# Reading a Nanobody Interface on RKP

The surface that the nanobody covered on RKP, an E3 ubiquitin-protein ligase from Arabidopsis thaliana, was built from strands and loops. The strands supplied aromatic side chains, while the loops carried both positive and negative charges. All structures and binding effects described here were predicted by computation, and none was measured.

Target sequence: KLHGDLDVSVSQREGISVVHHGVGPPIVGLEEFSICGDIRIVKPPLVLESLALFSSARANACIWKGKWMYEVALETSGIQQLGWATLACPFTDQKGVGDADDSYAFDGRRVSKWNKEAEPYGQSWVAGDVIGCCIDLNCDEIYFYRNGVSLGAAFTGIRKLGPGFGYYPAISLSQGERCELNFGAYPF

Starting nanobody: QVQLQESGGGLVQAGGSLRLSCTTSHYSFKHYAFSWFRQAPGEEREFVGAISFSGGETDYADSVKGRFTISRDNAKNTFYLQMNSLKTEDTAVYYCAADRGLEYTSPSEYVYWGQGTQVTVSS

Predicted starting complex, target first:
């Protein structure tokens, strides 16, 4: 079950209220003030293109309990690091999602998962693919889908953070990479 | 910005060996793929060899295959070119080049370059 319909509020299993499981606006978007690098943003839909050699961004919502997913439609097929990061995770012109230990990424150009170090994971991606980026804090797992097909658990035993210190959707893009983000504003 | 520095060049007799190093102090070394290129006077810059970000894949120009070996040591932020069985034709300035993510055989794909180190092979 992969849906961007899960918002910051509640997984269906838990039944109720965004206040208990995450923090964010009713309609999730990008936190534009914290962008590292240079990202051109086109709305609607939410399309990002990195104009710098390396750029990173977070959504403006996070969770610390329950399950959440978002989707990334790839318009280009180069190096992108798609996943989850805390608010405190440092982004610089050289560090992005998956480079610090409080962030986790899938990179389908290099067919790797990143949490400080790379390990082989997943499948290579092509333009037109839709990547599902999923976090399950009930099972302490992060996993990814490609075009609706599971790539398996990428990370297990991930650290729970508690209220106010959750995981944000986060992406990093090499120069010229483009993608469209869906945080649940439209069906997956 | 990524700064690259080659070292280890010098004068060597044919049949000898040299080891070139390419270093950076940059934190993200583990993301970077590297290539060696060389340029003799009056020639275009020529691909020598490349190594992937993980070190799991290497590639070499036919002219050096079997004689040159590329390796990397992420703990030391260093990329190496071990050159054995050197020939006078190997005389050139050797350059390292880096890309955050991918290795290439074309110089035009690279933004980050070292200053070069001279290798001279005497007969």
């Amino acid at each position: 079950k992969l849906h961007g319909d899960l918002d910051v509020s509640v997984s269906q299993r838990e039944g109720i209220s965004v206040v208990h499981h995450g923090v964010g606006p009713p309609i999730v978007g990008l936190e534009e003030f914290s962008i590292c690098g240079d990202i051109r943003i086109v709305k609607p839909p939410l399309v990002l293109e990195s104009l710098a050699l390396f750029s990173s961004a977070r959504a403006n919502a996070c969770i610390w309990k329950g399950k959440w997913m978002y989707e990334v439609a790839l318009e280009t097929s180069g190096i992108q690091q798609l996943g989850w990061a805390t608010l405190a995770c440092p982004f610089t012109d050289q560090k992005g999602v998956g480079d610090a230990d409080d962030s986790y990424a899938f990179d389908g150009r290099r067919v790797s998962k990143w949490n400080k170090e790379a390990e082989p994971y997943g499948q290579s991606w092509v333009a037109g693919d839709v990547i599902g980026c999923c976090i399950d804090l009930n099972c302490d797992e992060i996993y990814f889908y490609r075009n609706g097909v599971s790539l398996g658990a990428a990370f297990t035993g991930i650290r729970k953070l508690g209220p106010g210190f959750g995981y944000y959707p986060a992406i990093s893009l090499s120069q010229g990479e483009r993608c469209e983000l869906n945080f649940g504003a439209y069906p997956f | 910005q990524v700064q690259l520095q080659e070292s280890g060049g010098g004068l060597v007799q044919a049949g000898g060996s040299l080891r070139l190093s390419c270093t950076t102090s940059h934190y993200s070394f583990k993301h970077y793929a590297f290539s060696w290129f060389r340029q003799a006077p009056g020639e275009e810059r020529e691909f020598v060899g490349a190594i992937s970000f993980s070190g799991g894949e290497t590639d070499y120009a036919d002219s050096v295959k079997g004689r040159f070996t590329i390796s990397r040591d992420n703990a030391k932020n260093t990329f190496y070119l071990q050159m054995n069985s050197l020939k006078t034709e190997d005389t050139a300035v050797y350059y390292c080049a880096a890309d955050r993510g991918l290795e290439y055989t074309s110089p035009s794909e690279y933004v980050y370059w070292g200053q070069g180190t001279q290798v001279t092979v005497s007969s």

Residues were numbered sequentially along each chain, without an antibody numbering scheme. At the start, the binder's CDR1 lay against target residues including Gln94, Lys95, Asp99 and Trp114. CDR2 met target Arg110 and Trp114, while CDR3 reached Phe54, Ile79, Gln81, Asp99 and Arg109. Each mutant was made from, and compared with, the best design so far, called the template.

## 1. G101N

Our calculations indicated that G101N, in CDR3, strongly disfavored complex formation. Binder Gly101 had only grazed target Ile79 and Arg110, and the mutant could not be placed reliably on RKP. Glycine may have been needed for its small size or its backbone flexibility. The starting design remained the template.

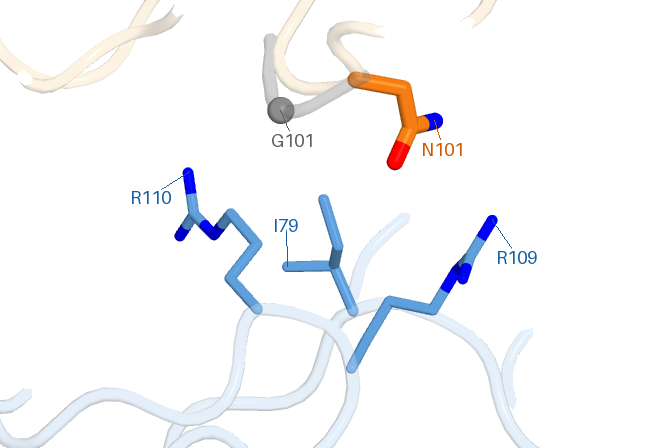
G101N is shown with the old residue in gray, the new side chain in orange, and target Ile79, Arg109 and Arg110 in blue. Only one of the repeated predictions is pictured each time, with dashes for its possible hydrogen bonds; only those that persist from model to model count as bonds in the text.

## 2. S28V

Following S28V, in CDR1, RKP was predicted to be bound less well than by the template. Binder Ser28 had hydrogen-bonded to the backbone of target Gln94, whereas valine, lacking a hydroxyl, rested against Gln94 and Lys95. Some contacts formed elsewhere, but the salt bridges from binder Lys30 to target Glu117 and from binder Arg100 to target Asp99 disappeared. The polar losses probably outweighed the gains, and the mutation was dropped.

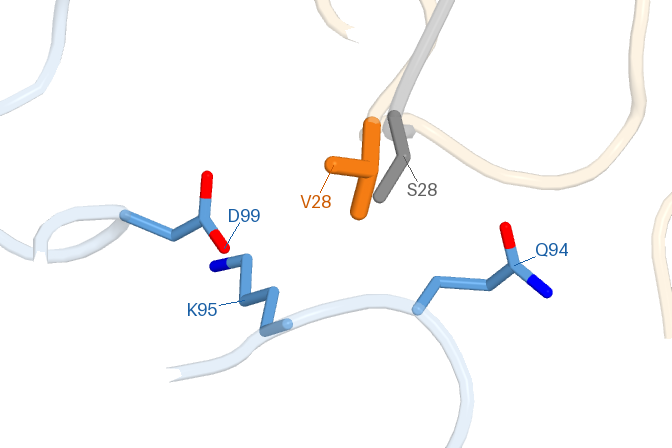
S28V is shown beside target Gln94, Lys95 and Asp99.

## 3. Y32Q

With Y32Q in place in CDR1, predicted binding was far weaker than for the template. Binder Tyr32 had hydrogen-bonded to target Gln94, and the mutant gave no trustworthy model of the complex. Glutamine can also form hydrogen bonds, so the reach and rigidity of the ring may have mattered. Tyrosine was retained.

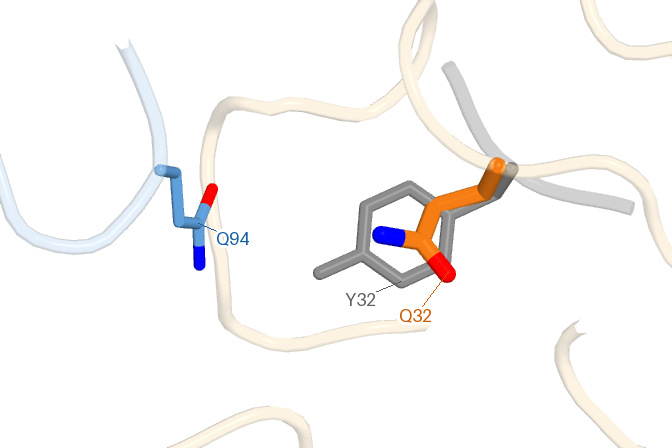
Y32Q is shown with target Gln94.

## 4. H26S

The calculations indicated that H26S, in CDR1, disfavored complex formation. Binder His26 had only brushed target Gln94. Serine formed a hydrogen bond to it, and binder Ser28 gained one too, but binder Tyr32 and Arg100 lost theirs to the same residue. The new bonds apparently came at the expense of more useful ones, and the template stood.

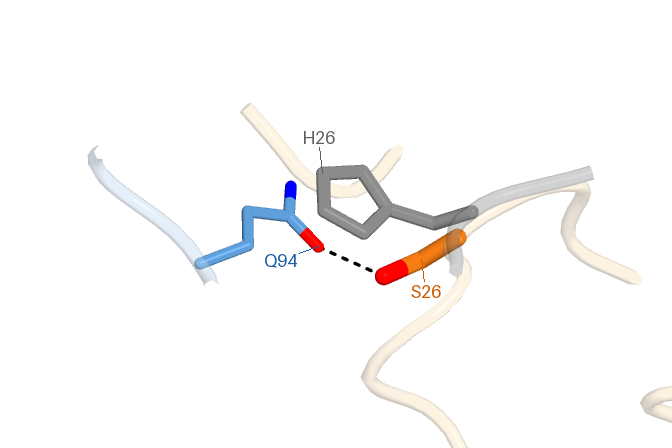
H26S is shown near target Gln94.

## 5. G101A

Following G101A, RKP was expected to be bound far less well than by the template. Glycine's light contact with target Ile79 and Arg110 gave way to a complex too uncertain to interpret. Since even a methyl group was poorly tolerated, this CDR3 position probably required either very little bulk or a backbone shape peculiar to glycine. Gly101 stayed.

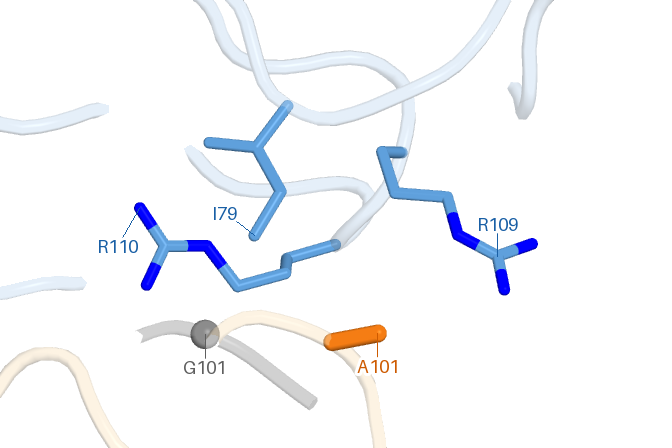
G101A is shown among target Ile79, Arg109 and Arg110.

## 6. S28D

With S28D in place, modelled binding was stronger than for the template. Binder Asp28 exchanged serine's hydrogen bond to the target Gln94 backbone for a salt bridge with target Lys95. That pairing, unavailable to valine, seemed to outweigh both the nearby negative charge of target Asp99 and the lost salt bridge between binder Lys30 and target Glu117. This mutant became the template.

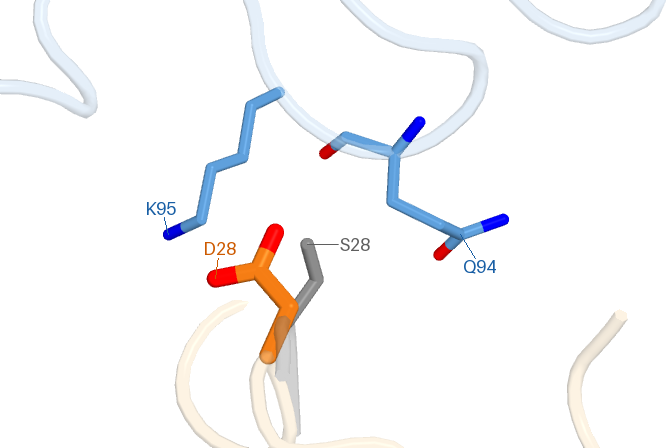
S28D is shown beside target Gln94 and Lys95.

## 7. F53Y

Our calculations indicated that F53Y, in CDR2, strongly disfavored complex formation. Binder Phe53 had lain against target Arg110 and Trp114. Tyrosine added only a hydroxyl, which may have been hard to fit or to bury, although no dependable structure was available to test that idea. The mutation was discarded.

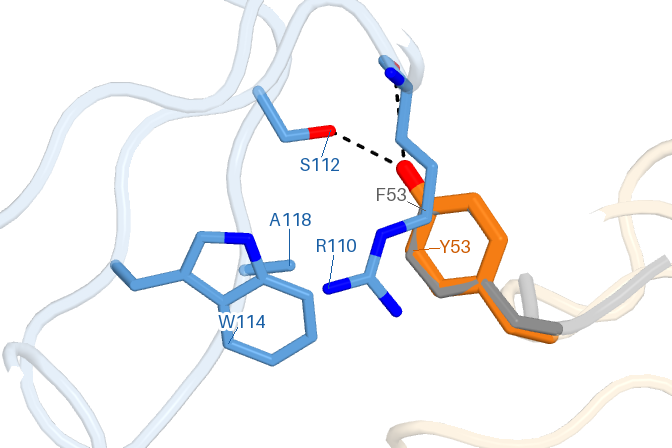
F53Y is shown with target Arg110, Ser112, Trp114 and Ala118.

## 8. F53K

Following F53K, RKP was predicted to be bound much less well than by the template. The mutant's position on the target was uncertain. Lysine removed the ring that had met target Trp114 and introduced a positive charge that target Arg110 might repel. The template was unchanged.

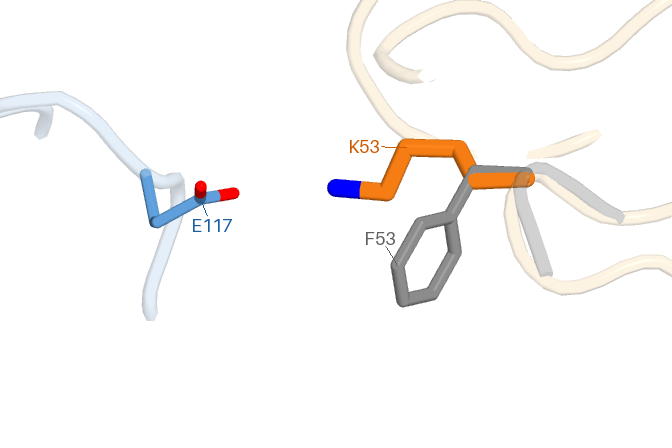
F53K is shown with target Glu117, with the old binder superimposed on the new pose.

## 9. F53W

With F53W in place, computed binding was stronger than for the template. Binder Trp53 kept the packing against target Arg110 and Trp114 and extended it to Ala118, while binder Tyr32 settled against target Gln94. Taken together, the substitutions at position 53 suggested a preference for a broad aromatic face without a polar tip. F53W was carried forward alongside S28D.

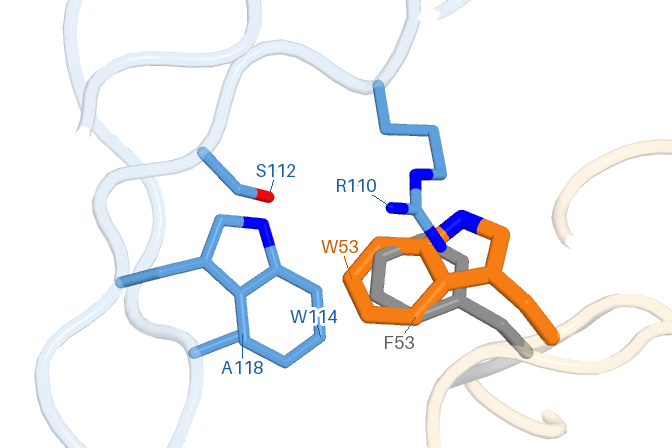
F53W is shown with target Arg110, Ser112, Trp114 and Ala118.

## 10. Y27M

The calculations indicated that Y27M, in CDR1, strongly favored complex formation. Although binder Tyr27 had leaned on target Lys95 in the starting design, in the current template it only skimmed Gln94, and methionine did the same. The contacts did not explain this large gain. Y27M joined the template.

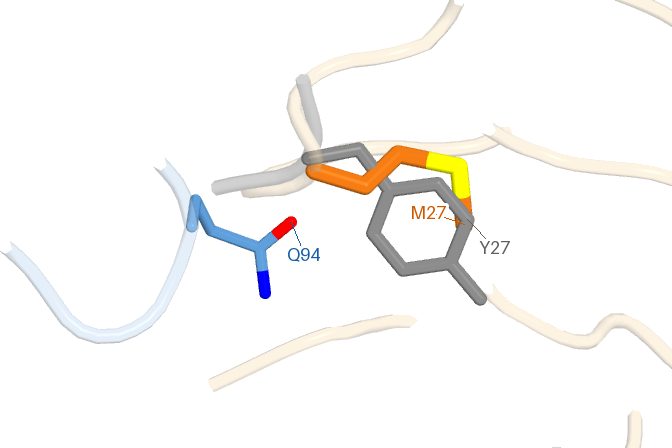
Y27M is shown near target Gln94.

## 11. V111R

Following V111R, in CDR3, RKP was expected to be bound far less well than by the template. Binder Val111 had packed against target Leu53, whereas arginine hydrogen-bonded to target Gln175. Binder Arg100 lost its hydrogen bond to target Gln81, and binder Leu102 and Tyr112 lost their packing against target Ile79 and Leu53, respectively. The long, charged side chain appeared to unsettle much of the loop, and valine was kept.

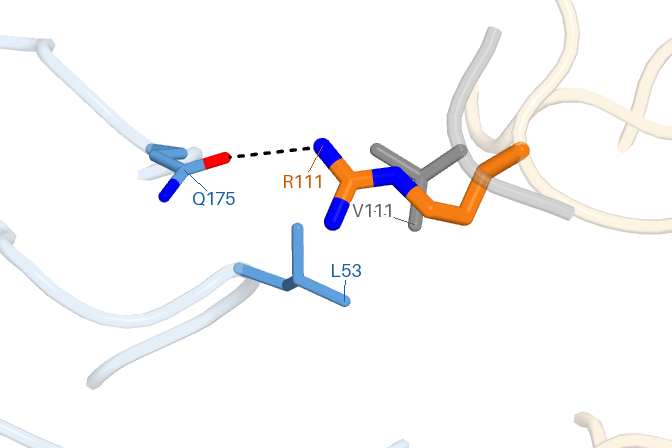
V111R is shown with target Leu53 and Gln175.

## 12. L102Q

With L102Q in place in CDR3, predicted binding was weaker than for the template. Binder Leu102 had nestled against target Ile79 and Arg109, but glutamine scarcely met either. An amide was probably a poor match for isoleucine and the hydrocarbon stem of arginine. Leucine stayed.

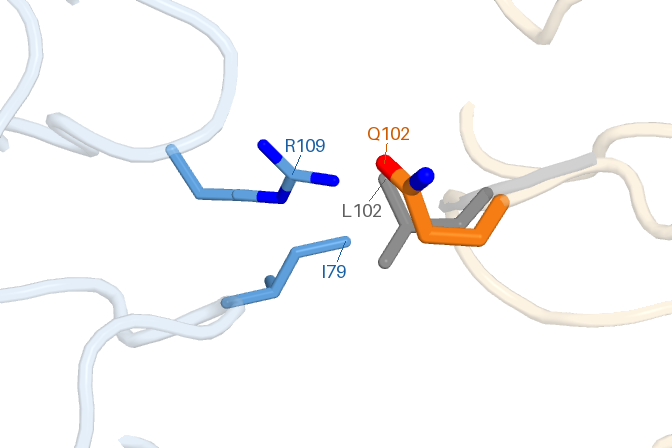
L102Q is shown beside target Ile79 and Arg109.

## 13. H26N

Our calculations indicated that H26N was roughly neutral toward complex formation. Histidine and asparagine both made only glancing contact with target Gln94. Unlike serine, asparagine left the neighboring hydrogen bonds intact, which may explain why it was tolerated. The template kept His26.

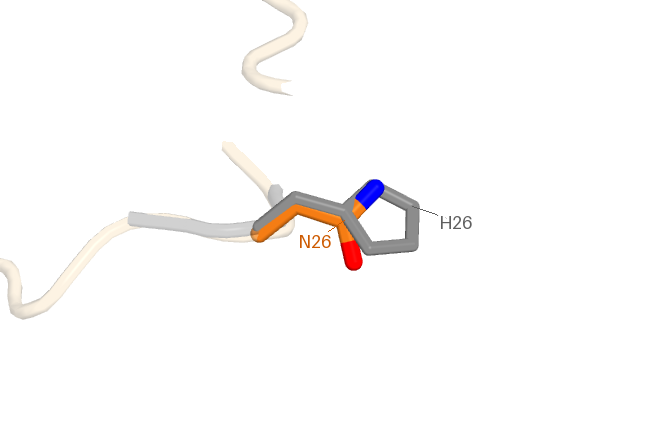
H26N is shown with no target residue close enough to be drawn.

## 14. H31M

Following H31M, in CDR1, RKP was predicted to be bound far less well than by the template. Binder His31 had hydrogen-bonded to target Asp99 and Arg110 while resting against Asp99 and Trp114. Methionine preserved only the Trp114 contact, and binder Asp28 lost its packing against target Gln94 and Lys95. Hydrophobic bulk apparently could not replace histidine's polar ring, and the mutation was dropped.

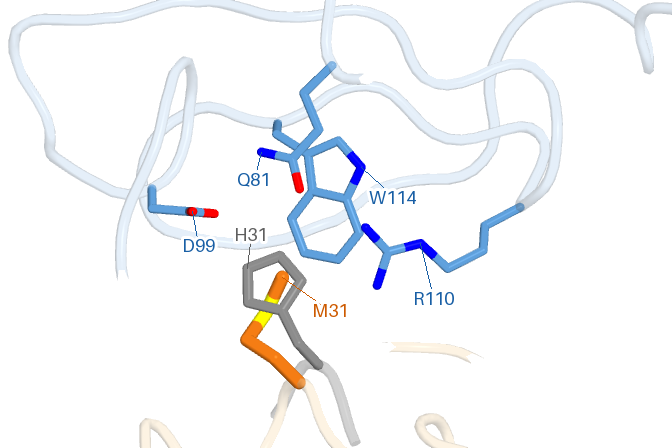
H31M is shown among target Gln81, Asp99, Arg110 and Trp114.

## What the predictions favored

The best design combined Y27M, S28D and F53W, and its predicted binding was far better than that of the starting nanobody.

Final sequence: QVQLQESGGGLVQAGGSLRLSCTTSHMDFKHYAFSWFRQAPGEEREFVGAISWSGGETDYADSVKGRFTISRDNAKNTFYLQMNSLKTEDTAVYYCAADRGLEYTSPSEYVYWGQGTQVTVSS

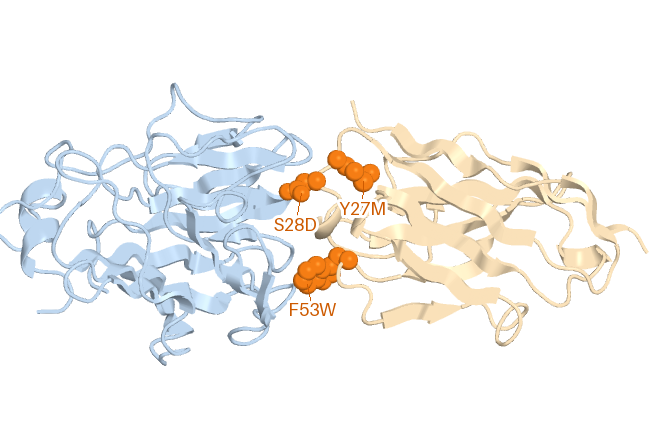
The final complex is shown with RKP in pale blue, the nanobody in pale orange, and the side chains that differ from the start as orange spheres.

In CDR1, the predictions favored matched polar groups: an acid at position 28 for target Lys95, histidine at 31 for target Asp99 and Arg110, and tyrosine at 32 for target Gln94. Methionine was preferred to tyrosine at 27, for unclear reasons. In CDR2, tryptophan at 53 best suited the patch formed by target Arg110, Trp114 and Ala118. In CDR3, the preference was for glycine at 101 and hydrophobic side chains at 102 and 111, facing target Ile79 and Leu53. Binder Arg100 linked target Phe54, Gln81, Gln94 and Asp99, although it was never varied.

The predictions argued against adding a side chain at 101, placing tyrosine or lysine at 53, or making positions 102 and 111 polar. They also disfavored hydrophobic replacements at 28 and 31, and new hydrogen bonds, like that of serine at 26, that came at the cost of existing ones.